A minibinder for the HNH nuclease domain-containing protein of Actinomyces

The only tryptophan in this target sits on a helix, close to a strand rich in greasy side chains, and together they offer a broad apolar surface ringed by charge. The target is the HNH nuclease domain-containing protein from Actinomyces, and the binder is a 64-residue minibinder. Every pose and outcome below is computed, not measured, and the predicted effects on binding may be wrong.

Target sequence: MRFPAYIKDVDLQKREFIIDIDDSIPYGNLTTPPPIEKKYKSRWMKERIHQHDFREHVLSVYKISCAVCDLPHAQLLEASHIIADAKETGVPEVSNGLALCRLHHTAYDRHLLGIDADRRIHVATRAKSIETTHLQTGLLKFEGGSLTHVPTSKQMHPDGDRLAEHFEDFLRAEAHTTR
Starting binder sequence: GHPNPNVKLLRETLTLKAKYKGKDYTRIVEFEVYEDDSEEAFVEKMFDAAIEGSQRMAEAILNQ

In silico complex, binder last:
């Protein structure tokens, strides 16, 4: 038996579905979903896969939580590209993404924070030149640990080859700043 | 069934929200994905669960 409930809106990032309940339609006559609803679902799925906002999908599968520190506030999170490249075709590229808070996002992009192919966390020597409580709690304490979480599906895990490529840039930067 | 019996089945959640006759309703829906599901399969399963959960939500609201 079908009820007069329709998906009105989706916040994919939060995994929140806004449901419209329209009891002006006699729900006793609803035995199958309307053809329009099936077409909308299929079109929505293609649109989310091929034209999806990278940020929305990455934050959704990381459950709106920084993969380094677990900070759970969307306005303080970024969807970081592991490999920043315009050659991506618009397919949702969750495996080229990490959900990182703004501190860790910036640190990752500037090679102050490295993440190797085994998802182990490294901190650049030049980030250690100033000892403050902020750097200790915000960066240095994570050194030697691993990402706290990744997406549930292995196909959405951060891509190991891409992580390795980004990490080579981290090592290159580290070599230029240390002896 | 999954063709590889060693692949784990994992639980995920989503949230349904509705307003009906001035009242707010919230429902948490669980759905299952295989650990090797593609991004497309994950999204499809999530939407299928949301559609089914919306029917259960409306049934509960409209039949109370």
């Amino acid at each position: 038996m079908r009820f007069p409930a329709y998906i009105k809106d989706v916040d994919l990032q939060k995994r929140e579905f806004i449901i419209d309940i329209d009891d002006s339609i006699p729900y006793g006559n609803l035995t199958t979903p309307p053809p329009i609803e099936k077409k909308y679902k299929s079109r929505w799925m293609k649109e989310r896969i091929h034209q999806h906002d990278f940020r929305e999908h990455v934050l959704s599968v990381y459950k709106i939580s920084c993969a380094v520190c677990d900070l759970p506030h969307a306005q303080l999170l970024e969807a970081s590209h592991i490999i920043a490249d315009a050659k991506e075709t618009g397919v949702p590229e969750v495996s080229n993404g990490l959900a990182l808070c703004r501190l860790h996002h910036t640190a990752y992009d500037r090679h102050l924070l490295g993440i190797d192919a085994d998802r182990r966390i490294h901190v650049a020597t030049r980030a250690k030149s100033i000892e403050t409580t902020h750097l200790q709690t915000g960066l240095l304490k994570f050194e030697g640990g691993s990402l706290t979480h990744v997406p549930t599906s292995k196909q959405m895990h951060p891509d190991g080859d891409r992580l390795a490529e980004h990490f080579e840039d981290f090592l290159r930067a580290e070599a230029h700043t240390t002896r | 069934g999954h063709p590889n019996p060693n692949v784990k089945l994992l639980r995920e959640t989503l949230t349904l929200k509705a307003k009906y006759k001035g009242k707010d309703y919230t429902r948490i829906v669980e759905f299952e994905v295989y650990e090797d599901d593609s991004e497309e399969a994950f999204v499809e399963k999530m939407f299928d669960a949301a559609i089914e959960g919306s029917q259960r939500m409306a049934e509960a609201i409209l039949n109370q």

The tryptophan is W44. In the starting design, the binder's first strand runs along the target strand holding R15, F17 and I19, with backbone hydrogen bonds between them. The binder's first helix covers F17, W44 and M45, while the loop before it meets S153 and K154. Each variant below is compared with the incumbent, the best design so far, which at first is the starting design.

The first variant carries A18W, in the middle of the binder's first strand. Once it is considered, binding is expected to decrease relative to the incumbent, which stays. A18 packs on the target's I19; W18 covers I19 and I21. Elsewhere, binder A58 loses F3 and L62 loses I21. The large indole may crowd a place that suits a small side chain.

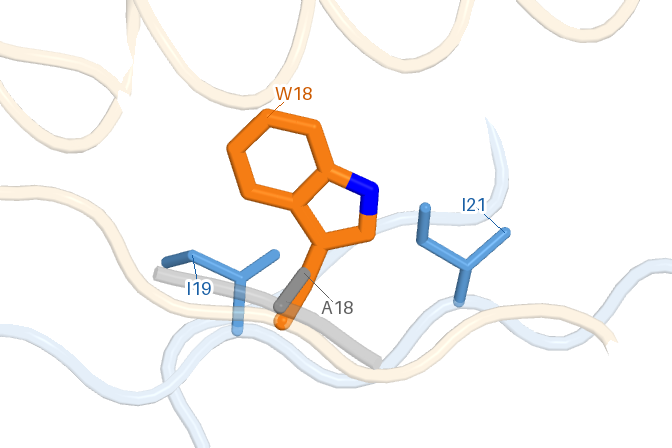
Close-up of A18W, with the old side chain in gray, the new one in orange and target residues I19 and I21 in blue. Each close-up shows one of several predicted models, with close polar atoms joined by dashes; the text counts only contacts that most of the models share.

The next variant is E35D, in the loop before the helix. It shows unchanged predicted binding, and the incumbent stays. Both side chains form a salt bridge with the target's K154, and the backbone pairing with K154 survives, though the backbone hydrogen bond to S153 goes. Keeping the negative charge probably matters more here than the length of the side chain.

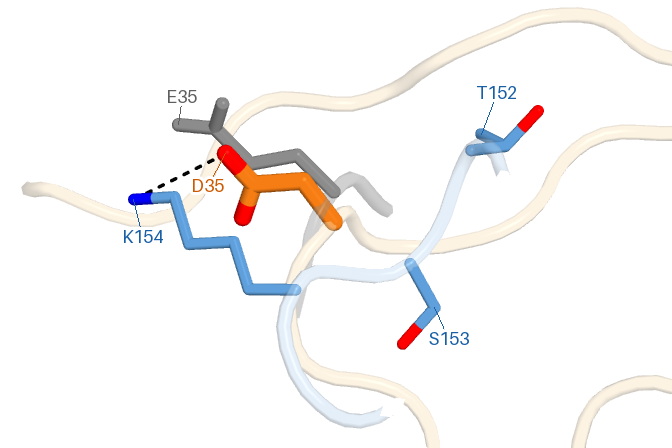
Close-up of E35D with target residues T152, S153 and K154.

E12K + Q55R changes one residue on the first strand and one on the helix. Predicted binding of the binder to the target drops with this pair, and the incumbent stays. E12 bridges the target's R15 and K63 and hydrogen-bonds to T152; K12 holds no lasting contact. Q55 packs on R2 and F3 and hydrogen-bonds to the backbone of F3, whereas R55 keeps F3 but brings its charge near R2. The binder also shifts in its pose. Positive charge added beside a basic patch is a likely cause, but the two mutations can't be separated.

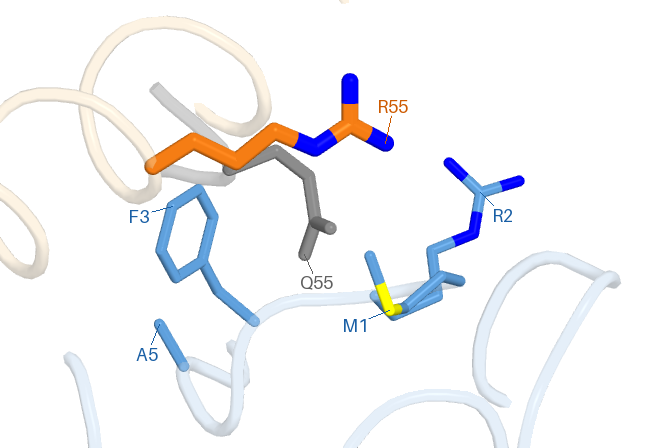
Close-up of Q55R with target residues M1, R2, F3 and A5.

S38H sits in the same loop as E35. Relative to the incumbent, it is predicted not to alter the association with the target, and it isn't carried forward. Serine and histidine alike make only marginal contact with the target's Q155, so the side chain here probably has little to act on.

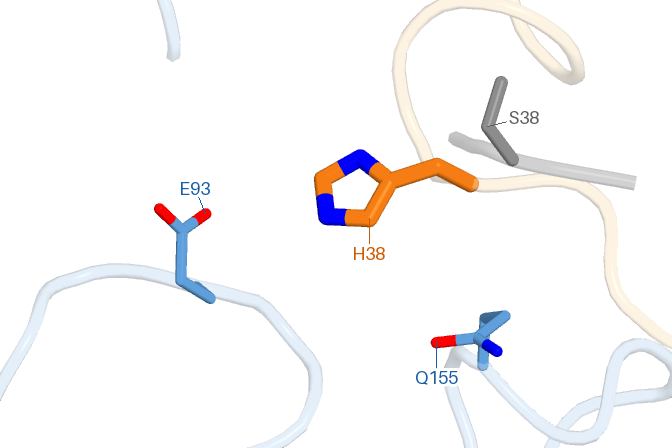
Close-up of S38H with target residues E93 and Q155.

E39F falls at the start of the helix. With it, predicted binding improves, and the variant becomes the incumbent. E39 packs on the target's H57, V94 and M156; F39 keeps all three and adds V61, which the neighboring binder residue F42 now reaches too. A likely reason is that an apolar ring suits this largely greasy pocket better than a charged side chain.

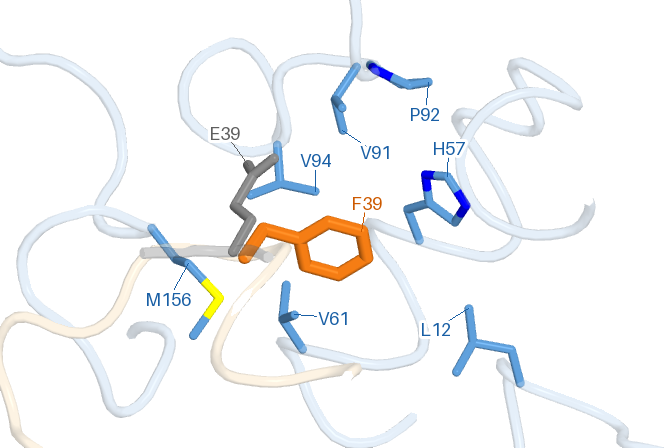
Close-up of E39F with target residues L12, H57, V61, V91, P92, V94 and M156.

K19Y + D37L pairs a strand residue with a loop residue. In silico, it should lower affinity for the target, so the incumbent stays. K19 has only a marginal contact with I19, and Y19 has none that lasts. At position 37 the hydrogen bond to S153 comes from the binder's backbone, and it persists with leucine. F42 loses V61, while F47 gains M45. These contacts don't clearly explain the drop, nor show which mutation causes it.

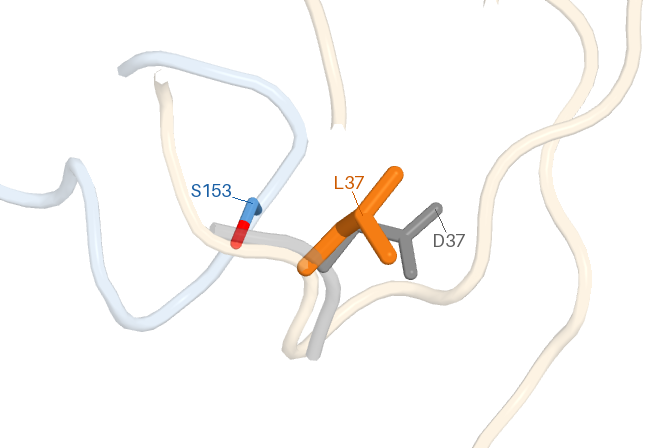
Close-up of D37L with target residue S153.

D36L + I51N joins a loop mutation to one in the middle of the helix. Once this variant is considered, binding is expected to decrease relative to the incumbent, which stays. D36 lies near S153 and Q155 with little contact; L36 packs on I64. I51 packs on the target's E37 and K41, and N51 instead hydrogen-bonds to E37. The pose shifts, and E12 loses both its bridge to K63 and its hydrogen bond to T152. Losing those polar contacts may contribute, but neither mutation can be singled out.

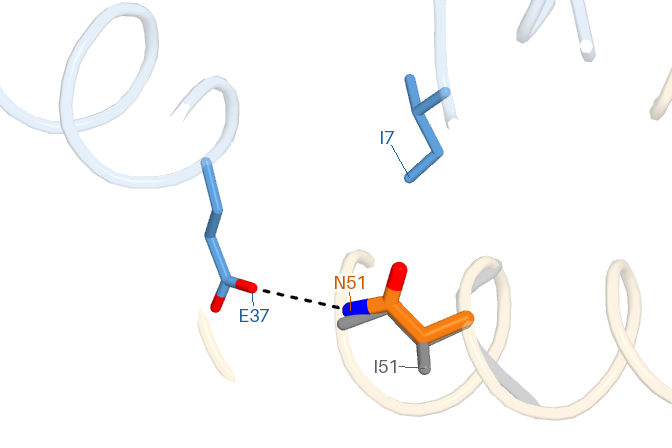
Close-up of I51N, the old binder laid onto the new pose, with target residues I7 and E37.

F42L + M46L trims two helix residues that face the target. The variant shows poorer predicted binding, and the incumbent stays. F42 packs on R15, V61 and M156, while L42 keeps only a marginal touch on R15. M46 packs on L12, R15 and F17, and L46 gives up L12. The smaller side chains probably fill the surface less well, though the pair doesn't show how much each one costs.

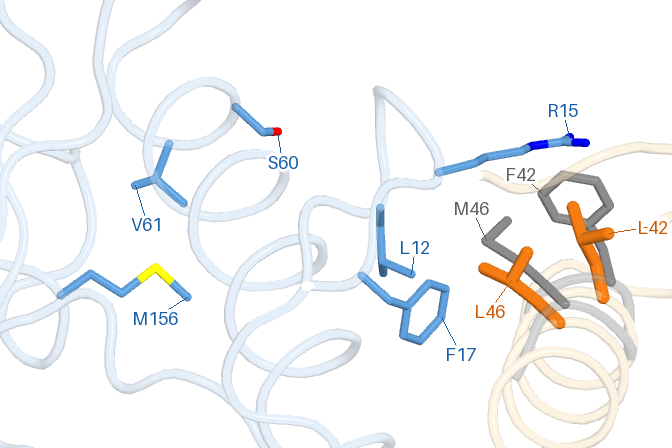
Close-up of F42L and M46L with target residues L12, R15, F17, S60, V61 and M156.

Y34S + F39Y changes the second strand and returns to the start of the helix. Predicted binding of the binder to the target rises, and this variant becomes the incumbent. Position 34 lies at the margin of S153 with either residue. Y39 keeps the contacts of F39, adds V91 and gains a hydrogen bond to H57. A ring that also carries a polar group plausibly suits a greasy pocket containing a histidine, but Y34S may share in the gain.

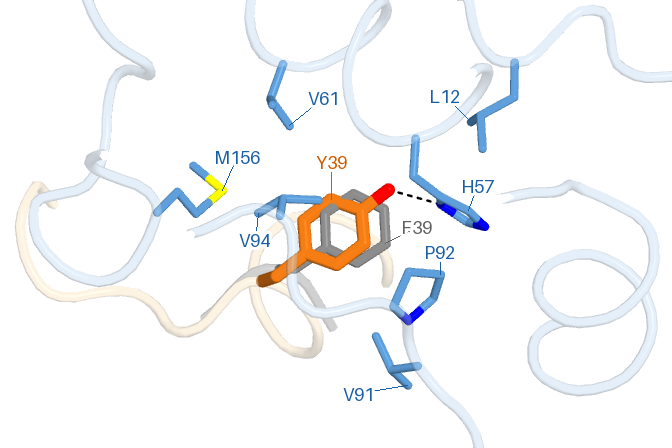
Close-up of F39Y with target residues L12, H57, V61, V91, P92, V94 and M156.

F42H tests position 42 alone. Relative to the incumbent, it is predicted to weaken the association with the target by a large margin, and it is dropped. In the incumbent F42 packs on V61 and M156; H42 keeps M156 only. Farther off, V33 loses T152 and N63 loses Y27. Histidine is more polar than phenylalanine, which probably suits V61 poorly.

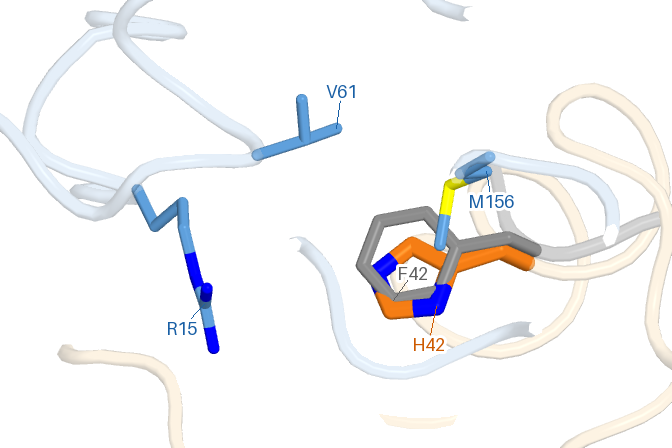
Close-up of F42H with target residues R15, V61 and M156.

E12L + V33W alters both binder strands. With it, predicted binding weakens greatly, and the incumbent stays. L12 packs on R15 but has none of E12's salt bridges to R15 and K63, nor its hydrogen bond to T152. V33 packs on T152, while W33 turns up against H57. The pose shifts, and E35 loses its backbone hydrogen bond to S153. An apolar side chain can't answer two positive charges, a likely part of the loss, though W33 may add to it.

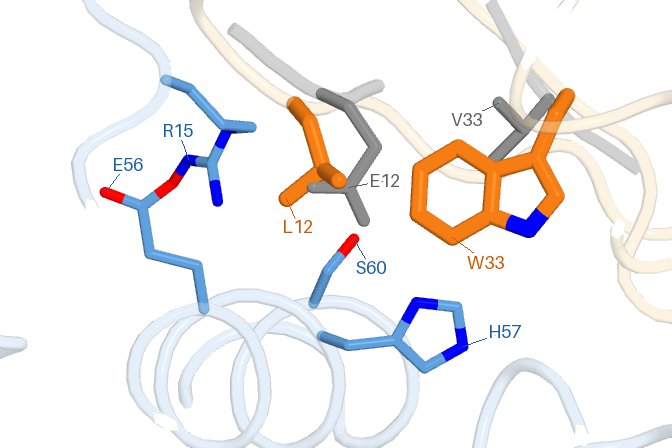
Close-up of E12L and V33W, the old binder laid onto the new pose, with target residues R15, E56, H57 and S60.

E12M + K21L revisits position 12, alongside a loop residue just past the first strand. In silico, it should lower affinity for the target by a large margin, and the incumbent stays. M12, like L12, packs on R15 without the salt bridges or the bond to T152. K21 has a marginal contact with D23, and L21 has none that lasts. Losing the acid again looks like the likelier cause, but K21L is not excluded.

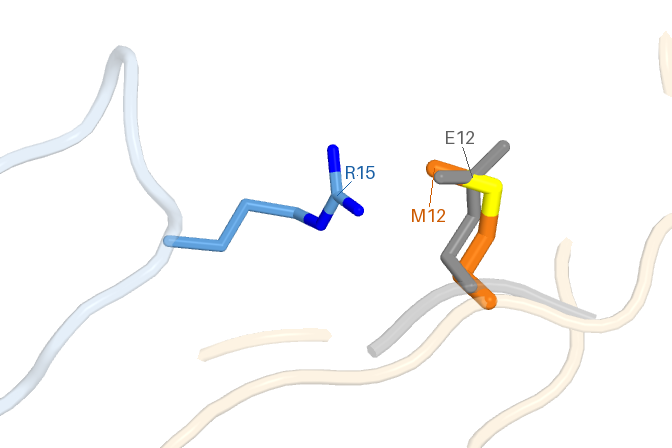
Close-up of E12M, the old binder laid onto the new pose, with target residue R15.

D48F lies on the helix, near the target's K41. Once it is considered, binding is expected to stay level with the incumbent, which is kept. D48 forms a salt bridge with K41; F48 packs on the same lysine. Packing against the lysine's long carbon chain may make up for the lost charge pair.

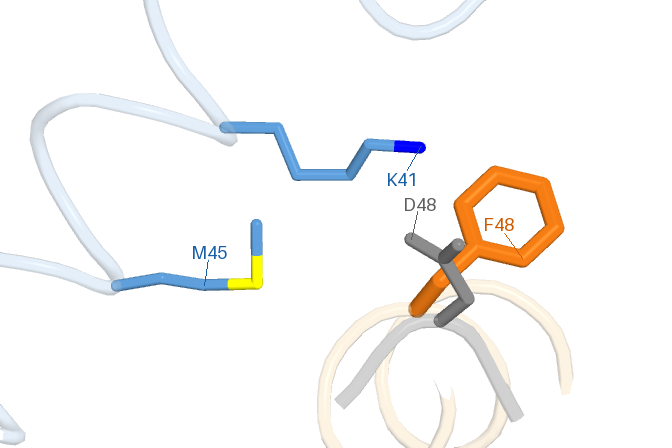
Close-up of D48F with target residues K41 and M45.

L10M + K17P changes two residues of the first strand. The variant shows better predicted binding and becomes the incumbent. M10 packs on T152 just as L10 does. K17 has a salt bridge with E16 and backbone hydrogen bonds with F17 and I19; P17 keeps only the bond with I19 and packs on I18. L14 gains R15, while N63 loses Y27. On balance the contacts don't explain the gain, and the two mutations remain unseparated.

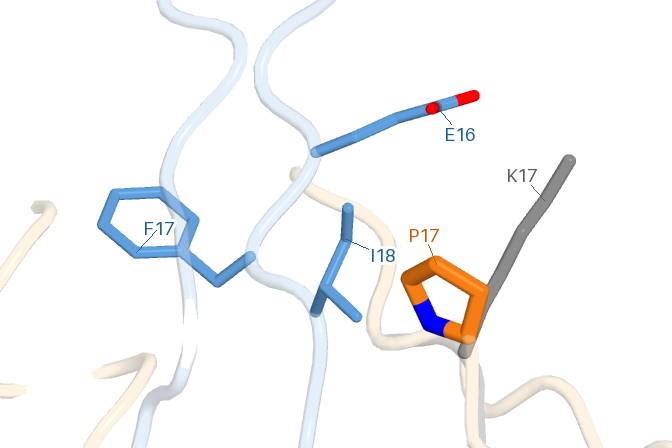
Close-up of K17P with target residues E16, F17 and I18.

Y39M + I51F returns to two helix positions. Predicted binding of the binder to the target drops far below the incumbent, which stays. M39 still packs on H57, V61, V91, V94 and M156 but lacks the hydrogen bond to H57. I51 packs on I36 and K41, while F51 leaves both for R2. The lost polar contact and the displaced side chain at 51 may both matter.

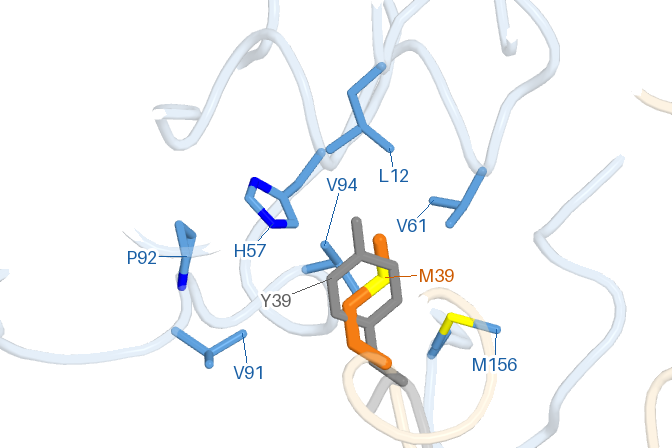
Close-up of Y39M with target residues L12, H57, V61, V91, P92, V94 and M156.

The best design overall is therefore the L10M + K17P variant, which also carries Y34S and, at position 39, tyrosine in place of the original glutamate. It is predicted to bind far better than the starting design.

Final binder sequence: GHPNPNVKLMRETLTLPAKYKGKDYTRIVEFEVSEDDSYEAFVEKMFDAAIEGSQRMAEAILNQ

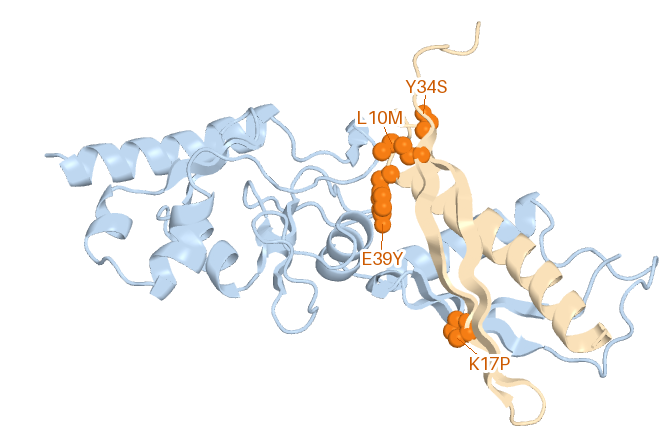
The whole final complex, with the target in pale blue, the binder in pale orange and the side chains that differ from the start as orange spheres.

For the next binder, the predictions favor an aromatic side chain at position 39, set among the target's H57, V61, V91, V94 and M156. Phenylalanine improves on glutamate there by itself; tyrosine looks better still, though it arrives with Y34S. Position 42 favors phenylalanine against V61 and M156: histidine alone costs a great deal, and leucine fares poorly alongside M46L.

Position 12 favors glutamate, facing R15, K63 and T152. Lysine, leucine and methionine all accompany losses, each with a second mutation, so the case is consistent but not isolated. At 35, either acid serves K154. Position 18 favors a small residue over tryptophan, and 51 favors isoleucine, although both its replacements are tested in pairs. Positions 38 and 48 look tolerant of the single changes tried. Methionine at 10 and proline at 17 are worth keeping together, since their separate effects are unknown.

What to avoid, on these predictions, is extra positive charge near R2, R15 and K63, a polar or shortened side chain at 42, and bulk at 18. The target seems to want a strand paired along R15, F17 and I19, an acid for its basic patch, and a helix that presents aromatic and greasy side chains to its apolar surface.